Mutating a nanobody against a Bacteroidales HD domain-containing protein

The starting design is a nanobody that rests two of its loops, CDR2 and CDR3, against an HD domain-containing protein from Bacteroidales. The effects described here come from predicted structures, and real binding may differ.

Target sequence: MINEALKNYISTAILSQYDNFDKGHDRRHIDHVITESLTLAQAYDVDKNMVYTIAAYHDIGIPRGRKEHHIFSGEILAADHHLRQWFTEEQITTMCEAIEDHRASSKNPPRTIYGCIVAEADREISVETTLKRTLQFGLNNYPDESFEFHLQRAIKHLNDKYAEGGYLKLYLHSEANERGLAELRTLIADKEKLMERLKILFENELNQRSF

Starting nanobody: QVQLQESGGGLVQAGGSLRLSCAASGNIKSLNLMGWYRQAPGKERELVASIFLPAVTNYADSVKGRFTISRDNAKNTVYLQMNSLKPEDTAVYYCAAGSITRVRGRFGDEEQYDYWGQGTQVTVSS

Computed backbone of the complex, before any changes:
Amino acid sequence: MINEALKNYISTAILSQYDNFDKGHDRRHIDHVITESLTLAQAYDVDKNMVYTIAAYHDIGIPRGRKEHHIFSGEILAADHHLRQWFTEEQITTMCEAIEDHRASSKNPPRTIYGCIVAEADREISVETTLKRTLQFGLNNYPDESFEFHLQRAIKHLNDKYAEGGYLKLYLHSEANERGLAELRTLIADKEKLMERLKILFENELNQRSF
Amino acid sequence: QVQLQESGGGLVQAGGSLRLSCAASGNIKSLNLMGWYRQAPGKERELVASIFLPAVTNYADSVKGRFTISRDNAKNTVYLQMNSLKPEDTAVYYCAAGSITRVRGRFGDEEQYDYWGQGTQVTVSS
């Protein structure tokens, strides 16, 4: 069970900050990572307050720079004096390490089970979610580019990361991620079907962004 | 109970290679963390490498790039490939295993390992 005072502090002081983040890294994503992290944690003898806190902070550093956000997020957690009400310095260090280790592109695997949990939860692999997030990233970062640009960027990204031999790293291989990855790989291999799904999702995304 | 049997130790010249094997038997279904530890005379036992299924590996800094841990799930065997051996690698090497319900922290922490082998001597001569 999550300590209520901790949950109230994090909800008010930390989770509210995500309301201003770009789609794909906003409050909806963080809530998903929290839920999945706590679900995964049931299989292990871990501190649920730490699991919750790691998930809540894992992307908080994005405004300081997306490339090193995992480092900045850990620094923000470590500097938050309020967390000492619930955690020892050793626990703070462990949570910082888990956040630093969570990136899909990390060269080294997680040092602790806590890092494995947040990394697995952060993957959020499903056909609809993965395609949407891929398109949202492109629209957020290249807003003036053509429809064709966005489709080609999305197809390349999906192949580079998720296709057989792609750079995606899973550590716990949750049933949800394994199922989502298998479905996604089937779609990626069918180029015509992938293109049609991306076109539909792209049009939906533009409609949601219009006045 | 779980029994761990190491093999593959011996004497080797500096720069050489050895491959250690650790076969697990008994009630092994729940084993998800395995590792190799070593203890040199007069020193504390230390982690060499760990593997958390399916393939989360960790290494001591002193062996990174030279040693590789791997696991053959069909044979319930974990391996330690040791290349470019140095006299400092001389020690008794122990295989260790822990169950899925005991994983709670750093993969190299000894308290996570419930089962230990008898050890196999590795001696690296100059």
């Amino acid at each position: 069970m999550i300590n209520e005072a901790l949950k109230n502090y994090i909800s008010t002081a930390i989770l509210s900050q995500y309301d201003n983040f770009d789609k794909g890294h906003d409050r909806r994503h963080i809530d998903h990572v929290i839920t999945e992290s706590l679900t995964l944690a049931q299989a292990y003898d871990v501190d649920k307050n730490m699991v919750y806190t790691i998930a809540a902070y894992h992307d908080i550093g994005i405004p300081r720079g997306r490339k090193e956000h995992h480092i900045f997020s850990g620094e923000i957690l470590a500097a938050d004096h309020h967390l000492r009400q619930w955690f020892t310095e050793e626990q703070i260090t462990t949570m910082c390490e888990a956040i630093e280790d969570h990136r899909a592109s990390s060269k080294n695997p997680p040092r602790t089970i806590y890092g494995c949990i947040v990394a697995e939860a952060d993957r959020e692999i499903s056909v609809e979610t993965t395609l949407k997030r891929t398109l949202q990233f492109g629209l957020n970062n290249y807003p003036d580019e053509s429809f064709e640009f966005h489709l080609q960027r999305a197809i390349k990204h999906l192949n580079d990361k998720y296709a057989e031999g792609g750079y995606l790293k899973l550590y716990l291989h949750s049933e949800a991620n394994e199922r989502g990855l298998a479905e996604l790989r089937t779609l990626i291999a069918d180029k015509e079907k992938l293109m049609e799904r991306l076109k539909i999702l792209f049009e939906n995304e533009l409609n949601q962004r219009s006045f | 109970q779980v029994q761990l049997q190491e093999s593959g130790g011996g004497l080797v010249q500096a720069g050489g290679s050895l491959r250690l094997s650790c076969a697990a038997s008994g009630n092994i279904k729940s084993l998800n963390l395995m590792g190799w530890y070593r203890q040199a005379p007069g020193k504390e036992r230390e982690l060499v490498a760990s593997i958390f299924l399916p393939a989360v590996t960790n290494y001591a800094d002193s062996v990174k790039g030279r040693f590789t841990i791997s696991r053959d799930n069909a044979k319930n065997t974990v391996y330690l490939q040791m290349n470019s051996l140095k006299p400092e690698d001389t020690a008794v090497y122990y295989c260790a295993a822990g169950s899925i319900t005991r994983v709670r922290g750093r993969f190299g922490d000894e308290e996570q390992y419930d089962y230990w082998g008898q050890g196999t001597q590795v001696t690296v001569s100059s």

Numbering runs sequentially along each chain rather than following an antibody scheme. In CDR2, the binder's Phe52, Pro54 and Val56 cover target Ile113, Cys116 and the loop from Tyr171 to His173. CDR3 reaches from target Tyr44 and Asp45 across to Glu97, and forms backbone hydrogen bonds with target Arg111 and Ile113. Each mutant is made from, and compared with, the working design, meaning the best one so far.

The first mutant changes valine 56 to methionine and phenylalanine 107 to isoleucine. Val56 touches target Cys116 and Tyr171, while Phe107 lies against target Arg111, Thr112, Ile113 and Cys116. All told, this mutant is predicted to bind much more weakly. It has no reliable placement on the target. Both mutations reshape hydrophobic side chains around target Cys116, so shape may matter here as well as greasiness.

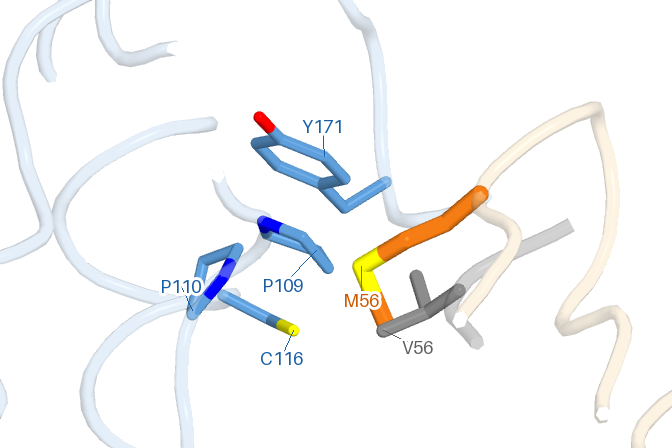
Valine 56 to methionine near target Cys116 and Tyr171, with the old side chain gray, the new one orange and target residues blue. These views use one predicted model apiece and draw its polar contacts as dashes; some don't hold up in repeat predictions, and the text doesn't count them.

Next come phenylalanine 52 to isoleucine and arginine 104 to asparagine. Phe52 contacts target Ile113 and Leu172, and Arg104 forms a salt bridge with target Asp45. Against the working design, the pair likely loses heavily on binding. The model cannot settle on a complex. Giving up a broad ring or a charge pair could each account for that.

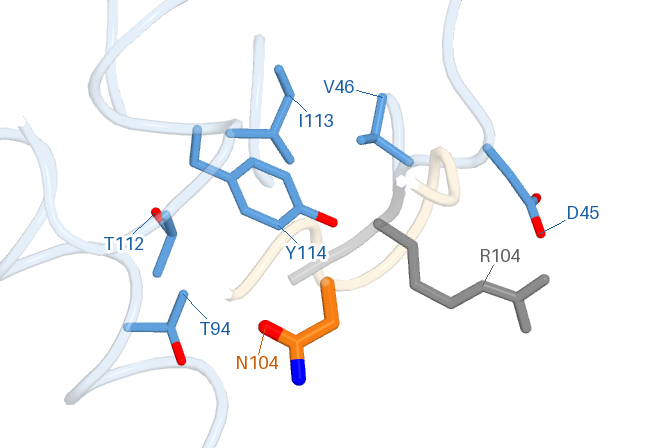
Arginine 104 to asparagine, overlaid on the earlier pose, near target Asp45, Val46 and Tyr114.

Within CDR2, leucine 53 goes to threonine and alanine 55 to proline. Leu53 only grazes target Tyr171, and Ala55 has no steady partner. These mutations likely favor complex formation strongly, and both are carried forward. Thr53 hydrogen bonds to the backbone of target Tyr171, and Pro55 rests against that residue. The binder's Pro54 trades packing against target His173 for a backbone hydrogen bond to it, Asn58 bonds to the backbone of target Pro110, and Val103 reaches target Tyr44. Proline restricts backbone motion and may hold the loop in a useful shape, though neither mutation is tested alone.

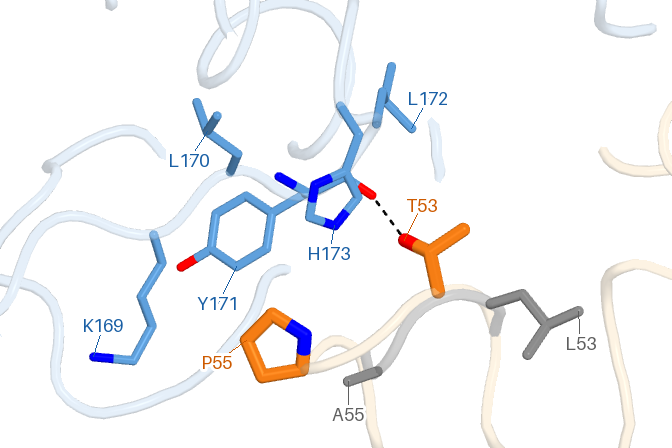
Alanine 55 to proline and leucine 53 to threonine beside target Lys169 through His173.

Threonine 53 to aspartate is paired with isoleucine 100 to tryptophan. Thr53 holds its new hydrogen bond, and Ile100 leans on target Tyr44. Overall, the mutant is expected to bind more weakly. Asp53 finds no steady partner, Trp100 touches target Ala43 instead, and the binder's Val103 also leaves Tyr44. Uncovering that tyrosine may be costly, and a charged aspartate cannot donate a hydrogen bond as threonine does.

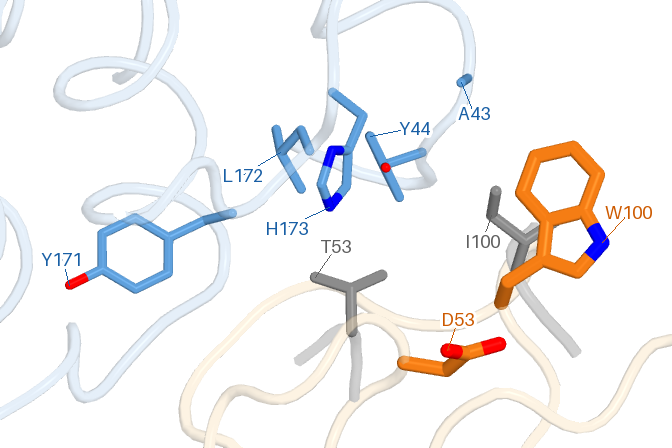
Isoleucine 100 to tryptophan and threonine 53 to aspartate, with target Ala43, Tyr44 and Tyr171.

In CDR3, glycine 105 becomes tyrosine and arginine 106 becomes phenylalanine. Gly105 pairs its backbone with that of target Ile113, while Arg106 touches target Thr112 and forms a salt bridge with Glu97. Compared with the working design, this likely loses badly on binding. No dependable pose emerges. A ring at 105 may crowd the close backbone approach, and phenylalanine offers target Glu97 no polar partner.

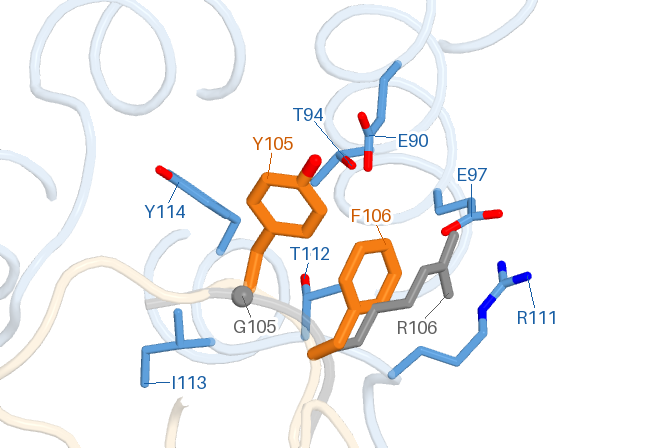
Arginine 106 to phenylalanine and glycine 105 to tyrosine, overlaid on the earlier pose, near target Glu97, Thr112 and Ile113.

Another mutant takes threonine 101 to glycine and glycine 105 to alanine. Thr101 brushes target Ala43 and Asp45, and Gly105 bonds to target Ile113. The combination likely disfavors complex formation strongly. Ala105 keeps the bond and touches target Tyr114, but the loop's contacts shift. The binder's Ile100 and Val103 both leave target Tyr44, Ile100 meets target Ile113, and Arg102 engages target Asp45. Asn58 also loses its bond. The added methyl at 105 or extra flexibility at 101 may be reseating CDR3.

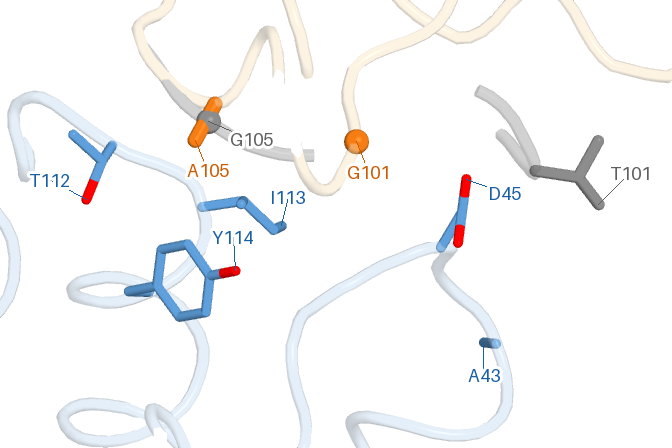
Glycine 105 to alanine and threonine 101 to glycine, with target Asp45, Ile113 and Tyr114.

Back in CDR2, the mutations are threonine 53 to isoleucine, proline 55 to tryptophan and threonine 57 to phenylalanine. Thr53 and Pro55 engage target Tyr171, while Thr57 skims target Pro109. Taken together, they give much weaker predicted binding. Ile53 has no steady contact, Trp55 lies against target His173, and Phe57 stays marginal. The binder's Phe52 leaves target Leu172, and Pro54 and Asn58 lose their hydrogen bonds, suggesting that the loop as a whole fits less well.

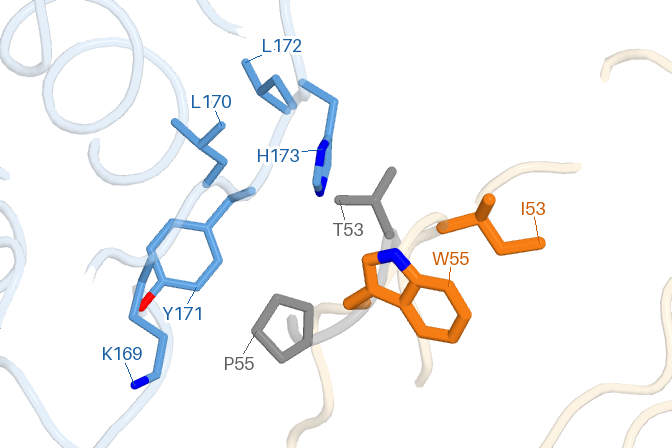
Proline 55 to tryptophan and threonine 53 to isoleucine beside target Tyr171, Leu172 and His173.

Threonine 57 to valine comes with glycine 105 to arginine and phenylalanine 107 to aspartate. Thr57 is peripheral, whereas Gly105 and Phe107 hold the target stretch from Arg111 to Ile113. Against the working design, this likely loses by a wide margin. The binder's position becomes uncertain. Plausibly, arginine is too large for 105, and aspartate puts a charge against hydrophobic surface.

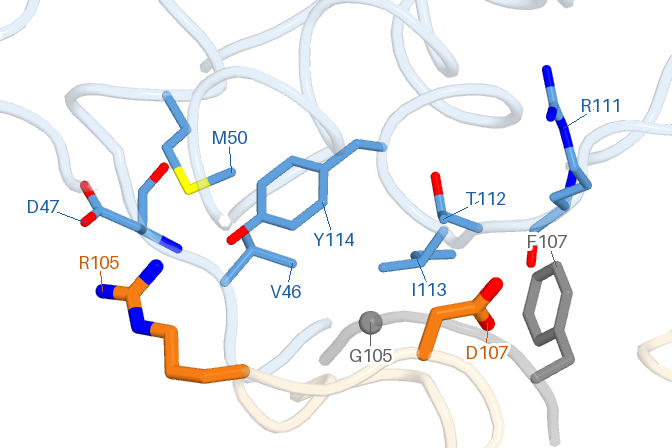
Phenylalanine 107 to aspartate and glycine 105 to arginine, overlaid on the earlier pose, near target Arg111 through Tyr114.

Now valine 56 goes to threonine and arginine 102 to tyrosine. Val56 sits against target Cys116 and Tyr171, and Arg102 makes only glancing contact with target Asp45. These mutations likely disfavor complex formation sharply. The model finds no convincing arrangement. Threonine has nearly valine's shape, so a hydroxyl in a nonpolar spot is one suspect, but the change at 102 could also be responsible.

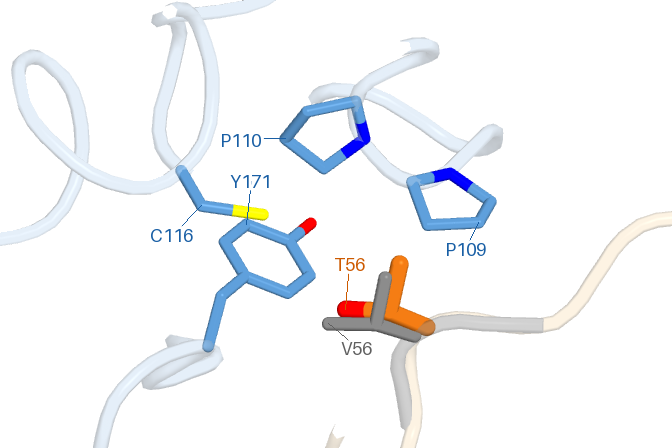
Valine 56 to threonine among target Pro109, Pro110, Cys116 and Tyr171.

The following mutant changes isoleucine 100 to leucine and phenylalanine 107 to leucine. Ile100 touches target Tyr44, and Phe107 spans target Arg111 to Ile113 and Cys116. All told, it is predicted to bind far more weakly. Leu100 still meets Tyr44. Leu107 keeps the backbone bond to Arg111 but packs only against Thr112, and the binder's Asn58 loses its bond. Leucine probably cannot fill the space that the ring occupies.

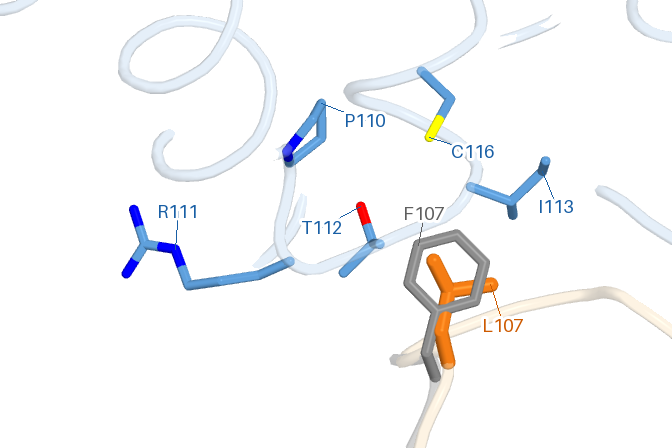
Phenylalanine 107 to leucine, with target Arg111, Thr112, Ile113 and Cys116.

Threonine 53 to valine is combined with isoleucine 100 to glutamine. The old residues contact target Tyr171 and Tyr44, respectively. Next to the working design, this mutant likely loses on binding. Val53, lacking a hydroxyl, merely brushes target Tyr171 and His173, and Asn58 again loses its bond. Gln100 still reaches Tyr44, though a polar amide may suit that ring less well.

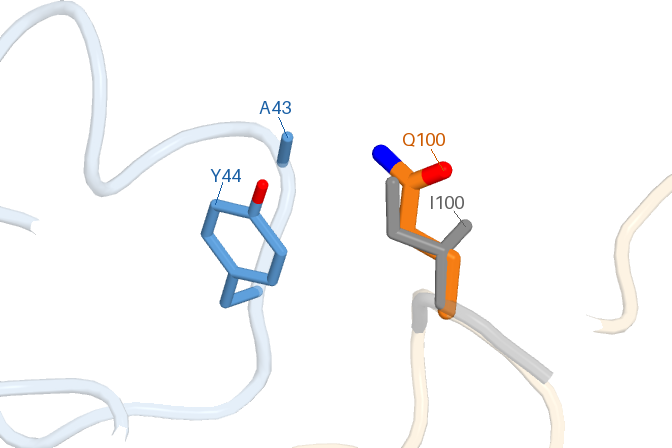
Isoleucine 100 to glutamine beside target Ala43 and Tyr44.

Threonine 101 then goes to serine, and valine 103 to isoleucine. Thr101 lightly touches target Ala43 and Asp45. Val103 contacts target Tyr44 and Ile113 and pairs its backbone with that of Asp45. The mutations likely favor complex formation, and both join the working design. Ile103 keeps the same partners, Ser101 stays marginal, and Asn58 loses its bond, so the contacts do not explain the gain. Isoleucine's extra carbon may simply fill the space better.

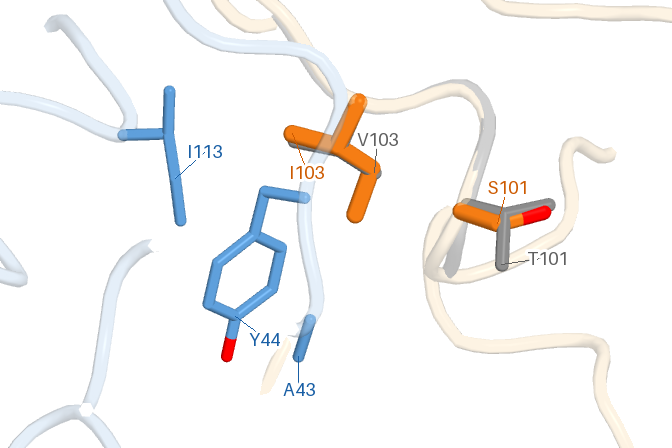
Valine 103 to isoleucine and threonine 101 to serine, with target Ala43, Tyr44 and Ile113.

Proline 54 to isoleucine accompanies valine 56 to alanine. The backbone of Pro54 bonds to target His173, and Val56 contacts target Cys116 and Tyr171. On balance, the mutant is expected to bind much more weakly. Ile54 preserves the bond, but Ala56 leaves Cys116 and only skims target Pro109 and Tyr171. Alanine probably leaves a gap, and losing proline may also loosen the loop.

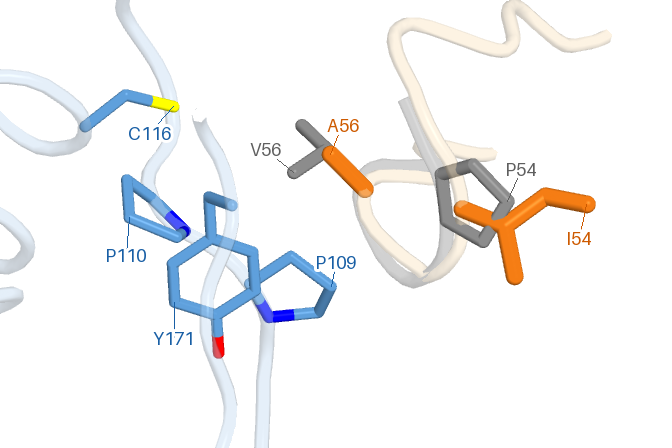
Valine 56 to alanine and proline 54 to isoleucine, with target Pro109, Cys116 and Tyr171.

A triple mutant changes threonine 53 to leucine, asparagine 58 to histidine and arginine 106 to tyrosine. Thr53 bonds to target Tyr171, Asn58 now just grazes target Pro110 and Arg111, and Arg106 has its salt bridge with target Glu97. Against the working design, the set likely wins on binding, and all three are kept. Leu53, the starting residue, now nestles against target Leu172 and His173. His58 bonds to the backbone of target Pro110. Tyr106 hydrogen bonds to Glu97 and lies against it and target Arg111 and Thr112, and the binder's Pro55 gains target Lys169. These additions apparently outweigh the losses, which include Phe52's contact with target Ile113 and Phe107's backbone bond. Tyrosine may suit this spot by supplying both a ring and a donor, without a positive charge near target Arg111.

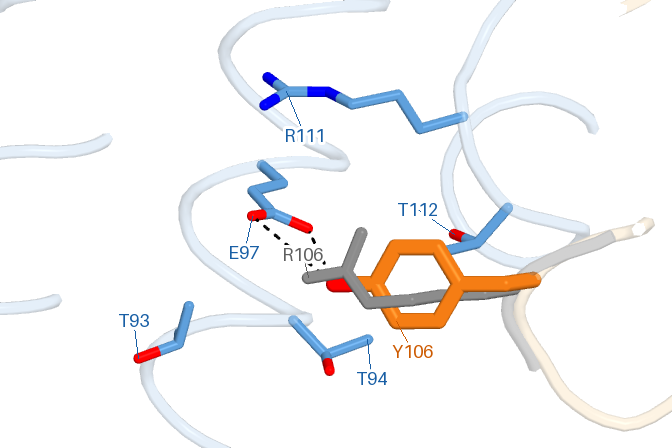
Arginine 106 to tyrosine, with target Glu97, Arg111 and Thr112.

Isoleucine 100 to aspartate, tyrosine 106 to glutamine and phenylalanine 107 to methionine come together. These residues cover target Tyr44, Glu97 and the patch around Ile113, respectively. The mutations likely disfavor complex formation severely. No trustworthy pose remains. Removing neighboring rings while placing a charge by Tyr44 probably strips away too much nonpolar contact.

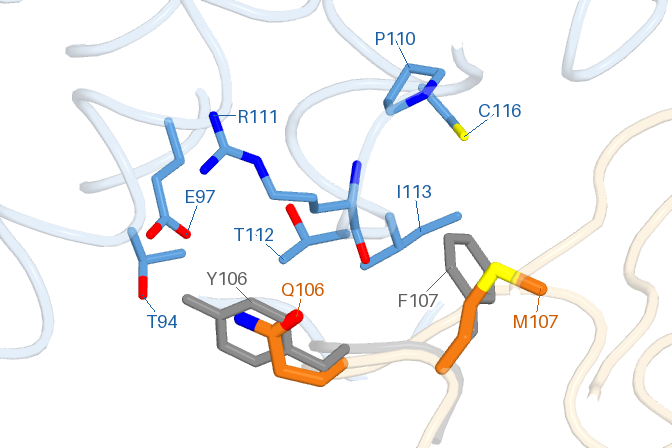
Phenylalanine 107 to methionine and tyrosine 106 to glutamine, overlaid on the earlier pose, near target Glu97, Arg111 and Ile113.

Leucine 53 to isoleucine is paired with serine 101 to leucine. Leu53 touches target Leu172 and His173, while Ser101 sits loosely by target Ala43 to Asp45. All told, the mutant is predicted to bind more weakly. Ile53 keeps only His173, the binder's Pro55 loses target Lys169, and Leu101 adds no firm contact. Branching closer to the backbone may fit this part of CDR2 less well.

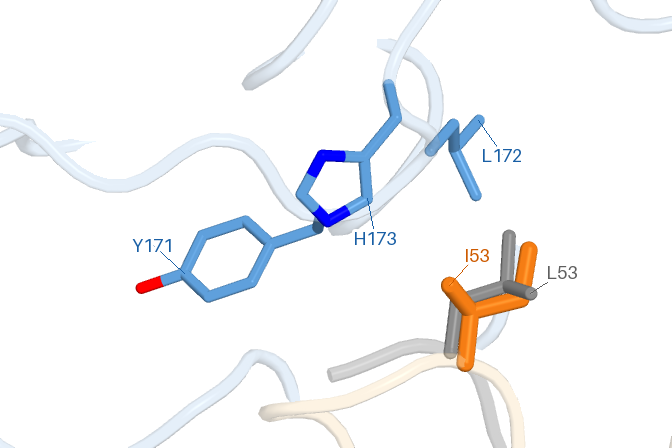
Leucine 53 to isoleucine beside target Tyr171, Leu172 and His173.

The best design overall therefore carries alanine 55 to proline, asparagine 58 to histidine, threonine 101 to serine, valine 103 to isoleucine and arginine 106 to tyrosine. Its interface is modelled with confidence, and it is predicted to bind far better than the starting design.

Final nanobody: QVQLQESGGGLVQAGGSLRLSCAASGNIKSLNLMGWYRQAPGKERELVASIFLPPVTHYADSVKGRFTISRDNAKNTVYLQMNSLKPEDTAVYYCAAGSISRIRGYFGDEEQYDYWGQGTQVTVSS

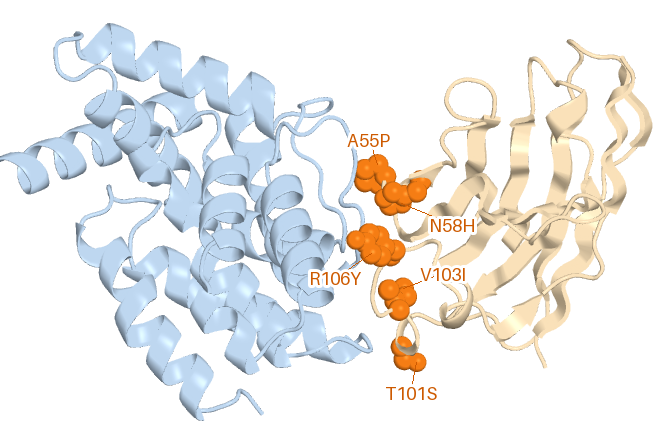
The final complex, with the target pale blue, the binder pale orange and side chains that differ from the start as orange spheres.

Because mutations always come in groups, each positional preference is an inference. The predictions favor closely fitted hydrophobic side chains around target Ile113 and Cys116, with phenylalanine at binder position 107 and valine at 56. Along target Lys169 to His173, they favor Phe52 and prolines at 54 and 55, with leucine or threonine at 53 depending on the accompanying residues. Target Tyr44 appears to want isoleucines at binder positions 100 and 103, with a small residue at 101.

Around this core, the predictions favor glycine at 105 for backbone pairing with target Ile113, arginine at 104 beside target Asp45, histidine at 58 bonding to target Pro110, and tyrosine at 106 as a donor to target Glu97. They argue against any side chain at 105, against replacing the ring at 107 or altering the size or polarity of 56, and against aspartate at 53 or 100.